Biochemist: The target is the bacterial site-specific recombinase XerD, with this sequence: MVTKFQKFLEKSDLSKSTVTSYVWTINHFLTQYEKIDKENLLAYKGYLIEHFKPQTVNLRLQALNKYLEFISKERLKLKFVKVQQKTSSKMLSAMQITSS

The starting nanobody, numbered sequentially along its chain, is: QVQLVESGGGLVRTGGSLRLSCAASGSISEFSVFKWYRQAPGLQREWIATIVSNEFTKYASSVEGRFTGSRENEETVYLYLNNLEPEDTAVYYCEVRDVITGESYWGQGTQVTVSS

This is the structural model for those sequences.
């Protein structure tokens, strides 16, 4: 179903595996949500954050943002999460104890 | 404006198979989501399948394992009905939702009748 978007991506300087991953992400989003709007995009971002590492989250967000660019809905683009080491409250507390 | 045409319905014996088609025409987004529904006499319309792509489908528990959806292209989906039972007798409807606009379009339905 994503033939025009896939063709758009193939004309970009993206690897075949990246194109496949991007198309997969859009299809996965649409399996859960039936409209591309900010509420649904943010809900999907929340799901990604709960289940994946920041680097993987940002890969999937880039796919969504590239699609939003393709359909001229740039105002809906999602902000990336920080890629630096994620520090939980427990992890941060442990670091403070051992370093002090 | 989008128009949907379902086809492939008919009369079949218990245990038989049919293939339903849904063809959309007009201007829809390439990320349109197709759904199949059915409505038996005197009952509410029941969702039975969602088809985003061949790798991304969902089914109601009442038909899972017997019905399979597929997508040929941006405008056409199929629903394969296997091991049909009399309770599968219904009018089968296709819906397409344009995920950019949020608009839904419906076909007129195709009758499936399963005889014992």
């Amino acid at each position: 179903m994503v033939t025009k978007f896939q063709k758009f991506l193939e004309k970009s300087d993206l690897s075949k595996s990246t194109v496949t991953s991007y198309v997969w992400t859009i299809n996965h989003f649409l399996t859960q949500y039936e409209k591309i709007d900010k509420e649904n995009l943010l809900a999907y971002k929340g799901y990604l954050i709960e289940h994946f590492k920041p680097q993987t989250v940002n890969l999937r967000l880039q796919a969504l943002n590239k699609y939003l660019e393709f359909i001229s809905k740039e105002r809906l683009k999602l902000k990336f999460v920080k890629v630096q080491q994620k520090t939980s409250s427990k992890m941060l507390s442990a670091m403070q104890i051992t370093s002090s | 404006q989008v128009q949907l045409v379902e086809s492939g319905g008919g009369l079949v014996r218990t245990g038989g198979s049919l293939r339903l088609s849904c063809a959309a025409s007009g201007s829809i987004s390439e990320f349109s989501v197709f759904k199949w529904y059915r409505q038996a006499p005197g009952l509410q319309r029941e969702w039975i399948a969602t088809i985003v792509s061949n790798e991304f489908t969902k089914y109601a528990s009442s038909v899972e394992g017997r019905f399979t959806g597929s997508r040929e292209n941006e405008e056409t989906v199929y629903l394969y009905l296997n091991n049909l039972e009399p309770e599968d007798t219904a009018v089968y409807y296709c819906e397409v939702r344009d995920v950019i606009t949020g608009e839904s379009y419906w076909g007129q339905g195709t009758q499936v009748t399963v005889s014992s």

Structural biologist: All structures and effects here are computed, by comparing predicted interfaces, rather than measured.

Biochemist: The nanobody's T101, in CDR3, only grazes target K35. If T101S were made, would binding suffer?

Structural biologist: No, predicted binding holds steady. Serine grazes the same residue, so the lost methyl probably contributes little. The starting design remains the reference.

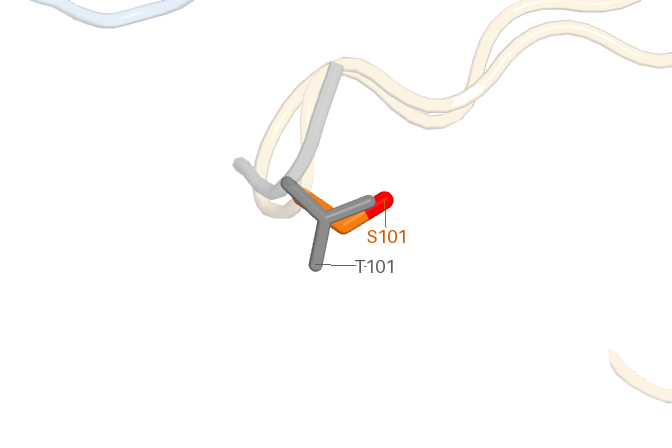
T101S, with no target residue near enough to draw; close-ups show old side chains in gray, new ones in orange and target residues in blue. In every panel, a dashed line is a polar contact in that particular model; the discussion ignores those that don't recur across predictions.

Biochemist: V52 in CDR2 rests against target N27, L30 and T31, and I100 in CDR3 against target I71. True or false: V52H+I100V would outperform the reference.

Structural biologist: False, the two are predicted to roughly tie, so the reference stays. H52 packs against only T31, and V100 just skims the target. The nanobody's F31 and F56 gain contacts with N27 and T31 respectively, perhaps compensating.

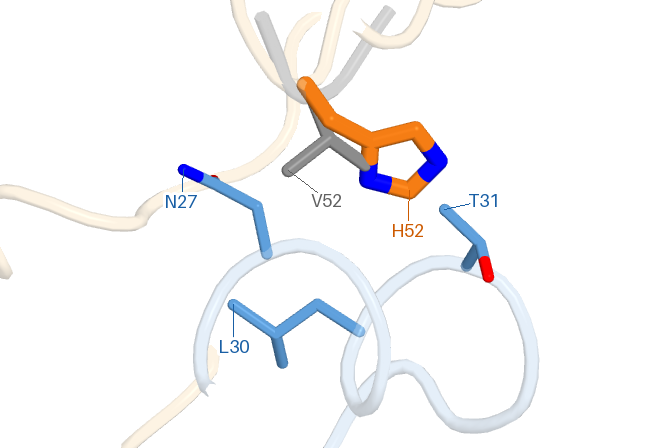
V52H beside target N27, L30 and T31.

Biochemist: V33 in CDR1 lightly brushes target L30. Would V33F disrupt binding?

Structural biologist: Yes, predicted binding is weaker. The candidate has no reliable placement on the target, so I can only suspect that the ring is too bulky.

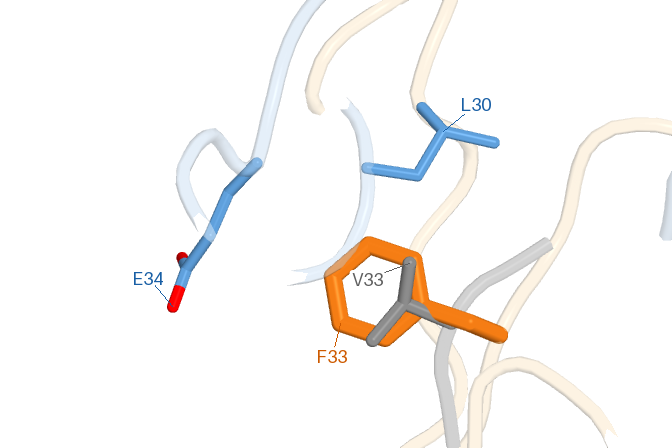
V33F near target L30 and E34.

Biochemist: In CDR3, V99 lies against target L30, E34 and I36, with a backbone hydrogen bond to I36, while I100 meets I71. How would V99P+I100V change the interaction?

Structural biologist: It is predicted to strengthen it, making this the new reference. P99 loses the E34 contact but keeps L30, I36 and the hydrogen bond, and V100 still meets I71. Proline may stiffen the loop in a useful shape, though neither substitution is isolated.

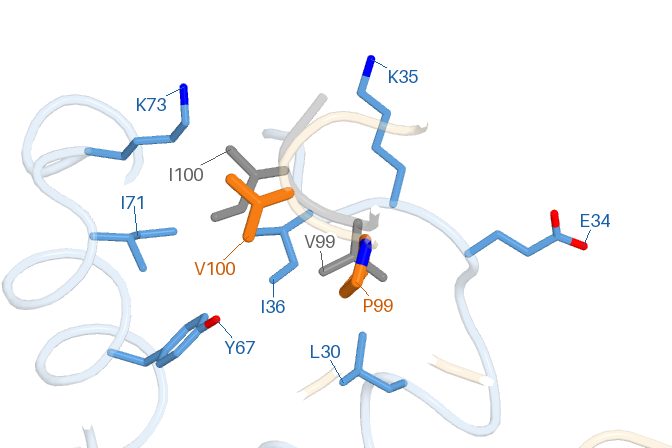
V99P+I100V among target L30, E34, I36, Y67 and I71.

Biochemist: V33 barely reaches target L30, and V100 sits against target I71. If V33E+V100Y were made, would binding suffer?

Structural biologist: Yes, predicted binding suffers badly, and no dependable pose emerges. A negative charge near target E34 or crowding near I71 could be responsible, but the pair can't be separated.

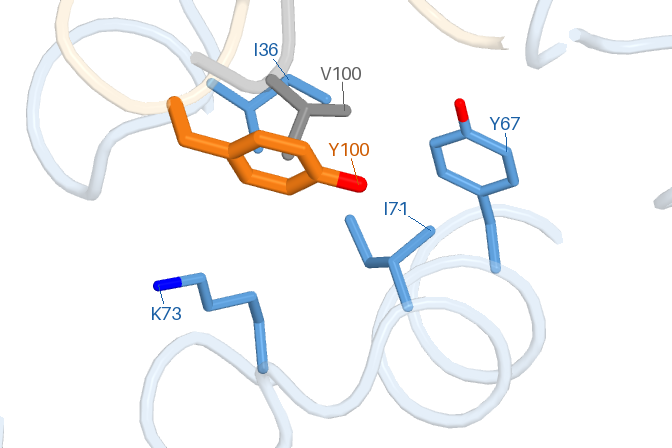
V100Y near target I36, Y67, I71 and K73.

Biochemist: F56 in CDR2 lies against target W24, N27 and H28. True or false: F56H would outperform the reference.

Structural biologist: False, it is predicted to underperform. Histidine keeps all three contacts and adds a hydrogen bond to W24. This helical patch may value a nonpolar ring more than that bond.

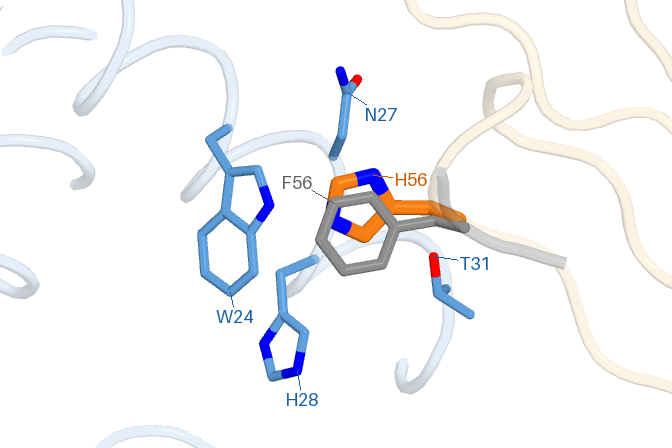
F56H beside target W24, N27 and H28.

Biochemist: Would V33Y, replacing the valine that skims target L30, disrupt binding?

Structural biologist: Yes, predicted binding drops sharply. The pose is again uncertain, but together with phenylalanine this suggests little room for an aromatic ring.

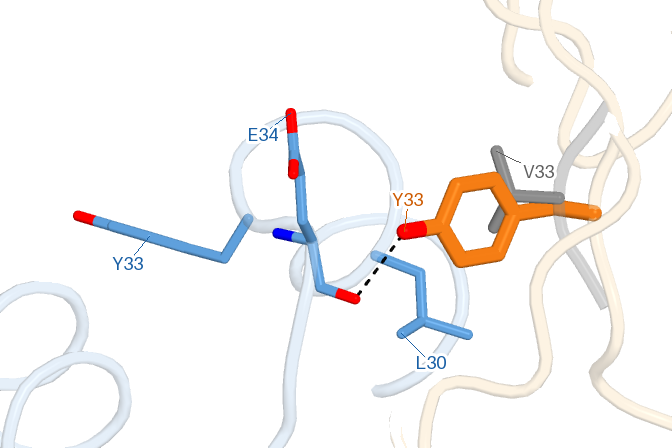
The nanobody's V33Y near the target's L30, Y33 and E34.

Biochemist: R97 in CDR3 leans on target E34 and forms a salt bridge with it. How would R97E change the interaction?

Structural biologist: It is predicted to weaken it greatly. Glutamate puts a negative charge next to E34, probably repelling it, and the nanobody's V100 loses its contact with target I71.

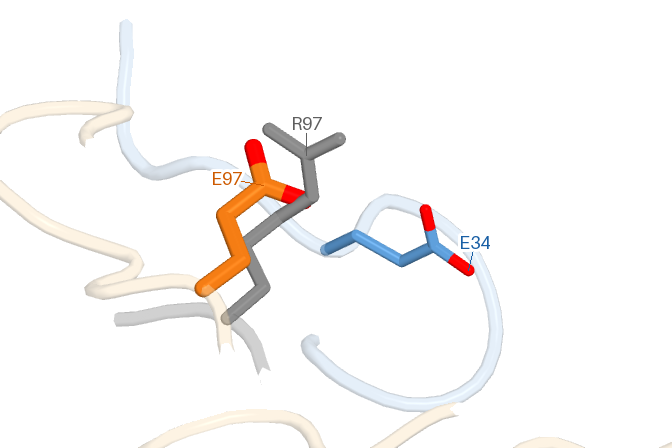
R97E beside target E34.

Biochemist: E30 in CDR1 touches target T3 and hydrogen-bonds to the backbone of K4 and F5. If E30R were made, would binding suffer?

Structural biologist: Yes, predicted binding falls. Arginine loses those contacts and merely grazes target Y67. A carboxylate can accept hydrogen bonds from backbone NH groups at the start of a helix, which arginine's side chain cannot.

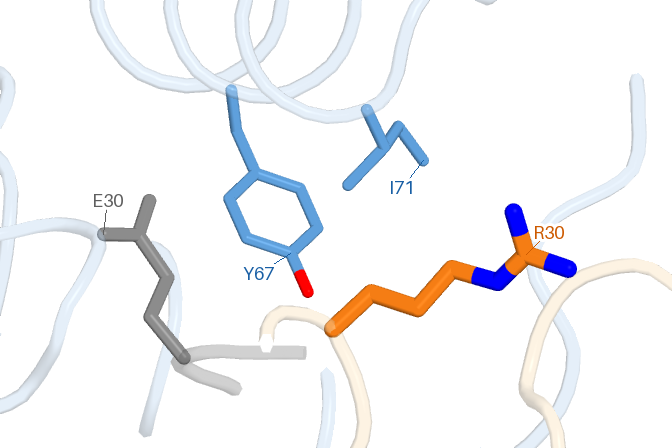
E30R near target Y67 and I71, with the old binder laid onto the new pose.

Biochemist: F56 covers target W24, N27 and H28. True or false: F56Y would outperform the reference.

Structural biologist: False, it is predicted to do far worse. Tyrosine hydrogen-bonds to W24 but loses H28, and the nanobody's V100 comes off target I71. Accommodating the hydroxyl may shift the whole binder.

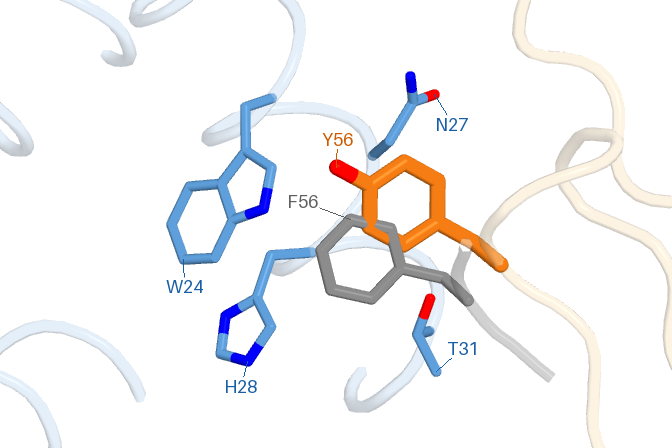
F56Y beside target W24, N27 and H28.

Biochemist: Would F56P, at that same patch of W24, N27 and H28, disrupt binding?

Structural biologist: Yes, severely in the prediction, with no trustworthy pose. Proline removes the aromatic surface and constrains the backbone, and either could matter.

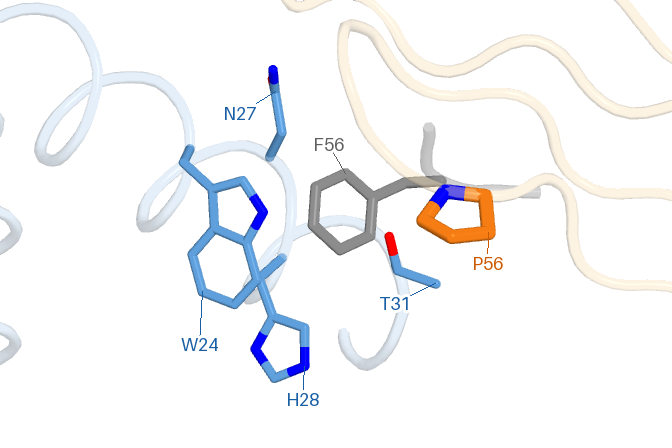
F56P near target W24, N27 and H28, with the variant laid onto the earlier design's pose.

Biochemist: S53 in CDR2 makes only glancing contact with target N27. How would S53T change the interaction?

Structural biologist: It is predicted to strengthen it, and joins the reference. Threonine touches N27 just as lightly, so the contacts don't explain the gain.

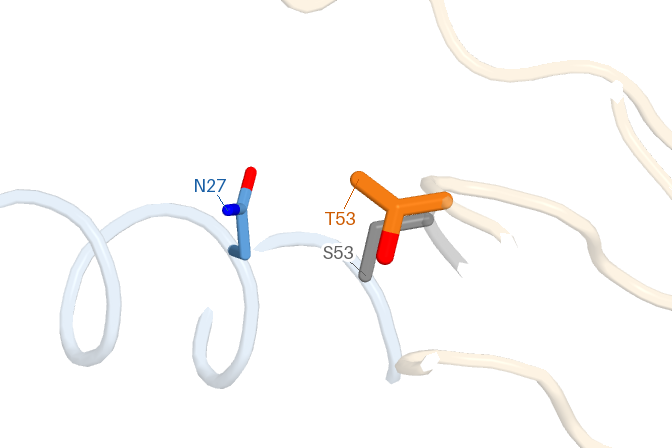
S53T beside target N27.

Biochemist: R97 contacts target E34 and pairs with its charge. If R97L were made, would binding suffer?

Structural biologist: No, predicted binding actually improves, and this becomes the reference. Leucine fits against target E34 and K35. The nanobody's V33 now meets E34, and its K58 hydrogen-bonds to the backbone of target T31. Closer packing seems to outweigh the lost salt bridge, and the nanobody's own K35 still pairs with E34.

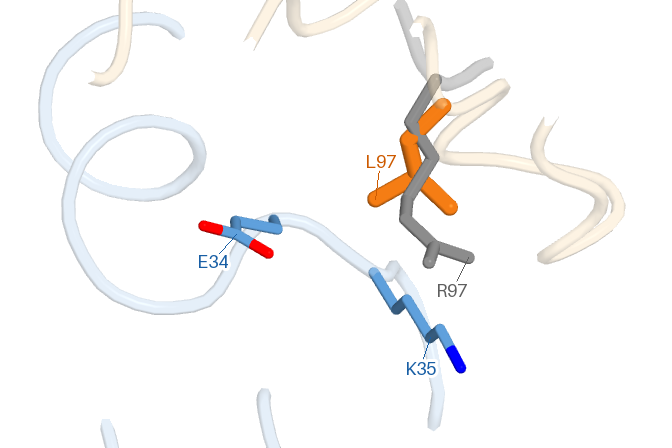
R97L against target E34 and K35.

Biochemist: K58 in CDR2 has that hydrogen bond to target T31. True or false: K58E would outperform the reference.

Structural biologist: False, predicted binding is much weaker. Glutamate loses the bond and hardly reaches T31. Exposed carbonyls at the end of a helix likely suit a positive hydrogen-bond donor and repel an acid.

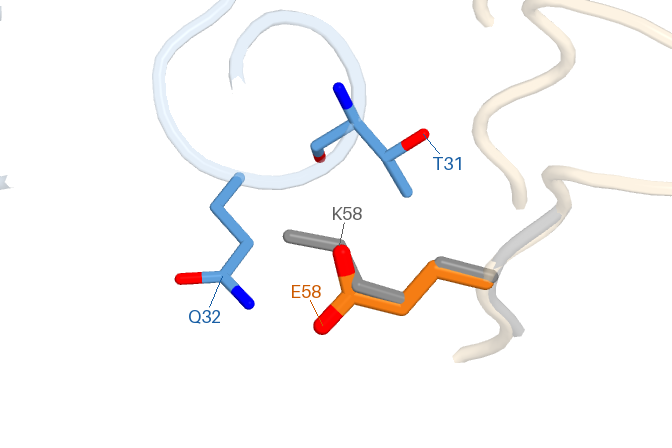
K58E near target T31 and Q32.

Biochemist: V52 nestles against target N27, L30 and T31. Would V52Y disrupt binding?

Structural biologist: Yes, predicted binding declines. Tyrosine keeps L30 and T31 but loses N27. The nanobody's E30 and F31 gain contacts, while its V33 and K35 stop packing against target E34, so the larger ring may tilt the binder.

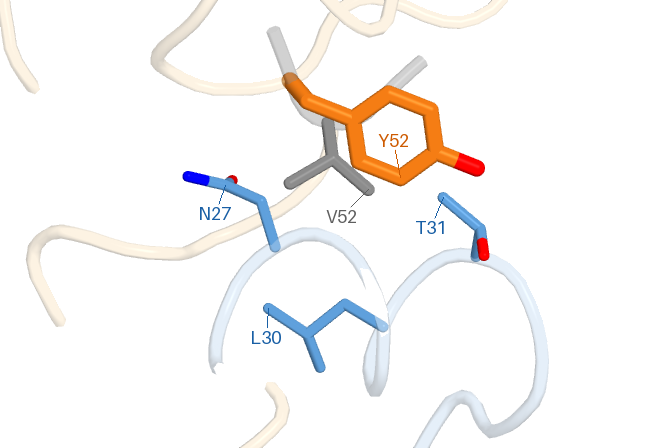
V52Y beside target N27, L30 and T31.

Biochemist: L97 touches target E34 and K35, and P99 touches L30 and I36, with the backbone bond to I36. How would L97P+P99L change the interaction?

Structural biologist: It is predicted to weaken it substantially. L99 preserves its position's contacts, but P97 scarcely reaches E34. The nanobody's T53 and V100 gain contacts, while its V33 and K35 lose their packing on E34, and its E30 on target K4. Moving the proline may reshape CDR3, though neither substitution can be blamed alone.

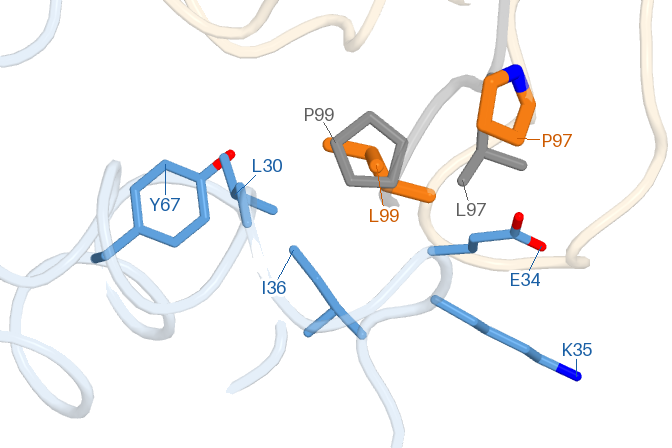
L97P+P99L among target L30, E34, K35 and I36.

Biochemist: E30 rests on target T3 and K4 and bonds to the backbone of K4 and F5. If E30W were made, would binding suffer?

Structural biologist: Yes, predicted binding is reduced. Tryptophan lies against target K4, F5 and F70 but loses the hydrogen bonds, as arginine does. The added nonpolar contact apparently cannot replace them.

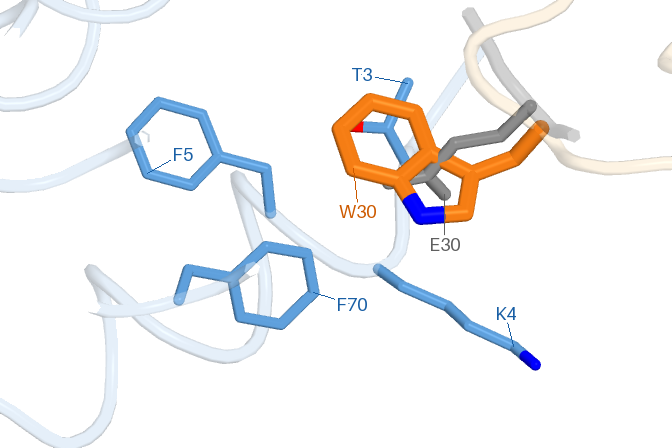
E30W among target T3, K4, F5 and F70.

Biochemist: Which design comes out best overall?

Structural biologist: The one carrying S53T+R97L+V99P+I100V, which has a confidently modelled interface and is predicted to bind far better than the start: QVQLVESGGGLVRTGGSLRLSCAASGSISEFSVFKWYRQAPGLQREWIATIVTNEFTKYASSVEGRFTGSRENEETVYLYLNNLEPEDTAVYYCEVLDPVTGESYWGQGTQVTVSS

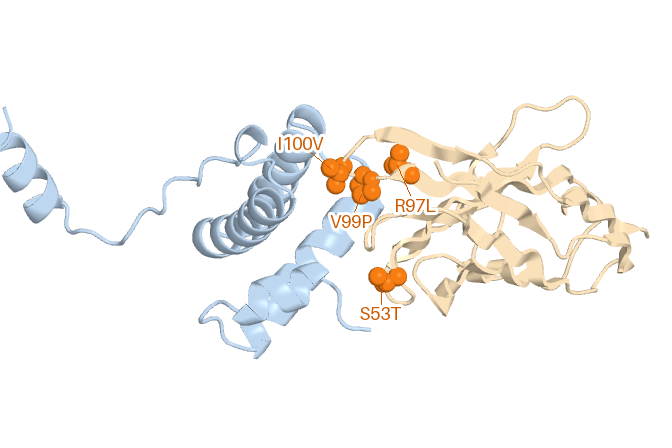
The final complex, with the target pale blue, the binder pale orange and side chains that differ from the start as orange spheres.

Biochemist: So what does this target want from a binder?

Structural biologist: The predictions favor nonpolar packing supported by hydrogen bonds to the target's backbone. In CDR1, that means an acid at 30 for the backbone of K4 and F5, a small residue at 33 and lysine at 35 for target E34. The nanobody's F31, never varied, covers target F5, I26, L30 and Y67.

In CDR2, they favor compact V52 and T53, phenylalanine at 56 against target W24, N27 and H28, and lysine at 58 for the backbone of T31. In CDR3, they favor leucine at 97 against target E34 and K35, and the P99 and V100 pair against L30, I36 and I71.

They disfavor aromatics at binder position 33, tyrosine at 52, polar rings or proline at 56, acids at 58 or 97, and replacements at 30 that give up its hydrogen bonds.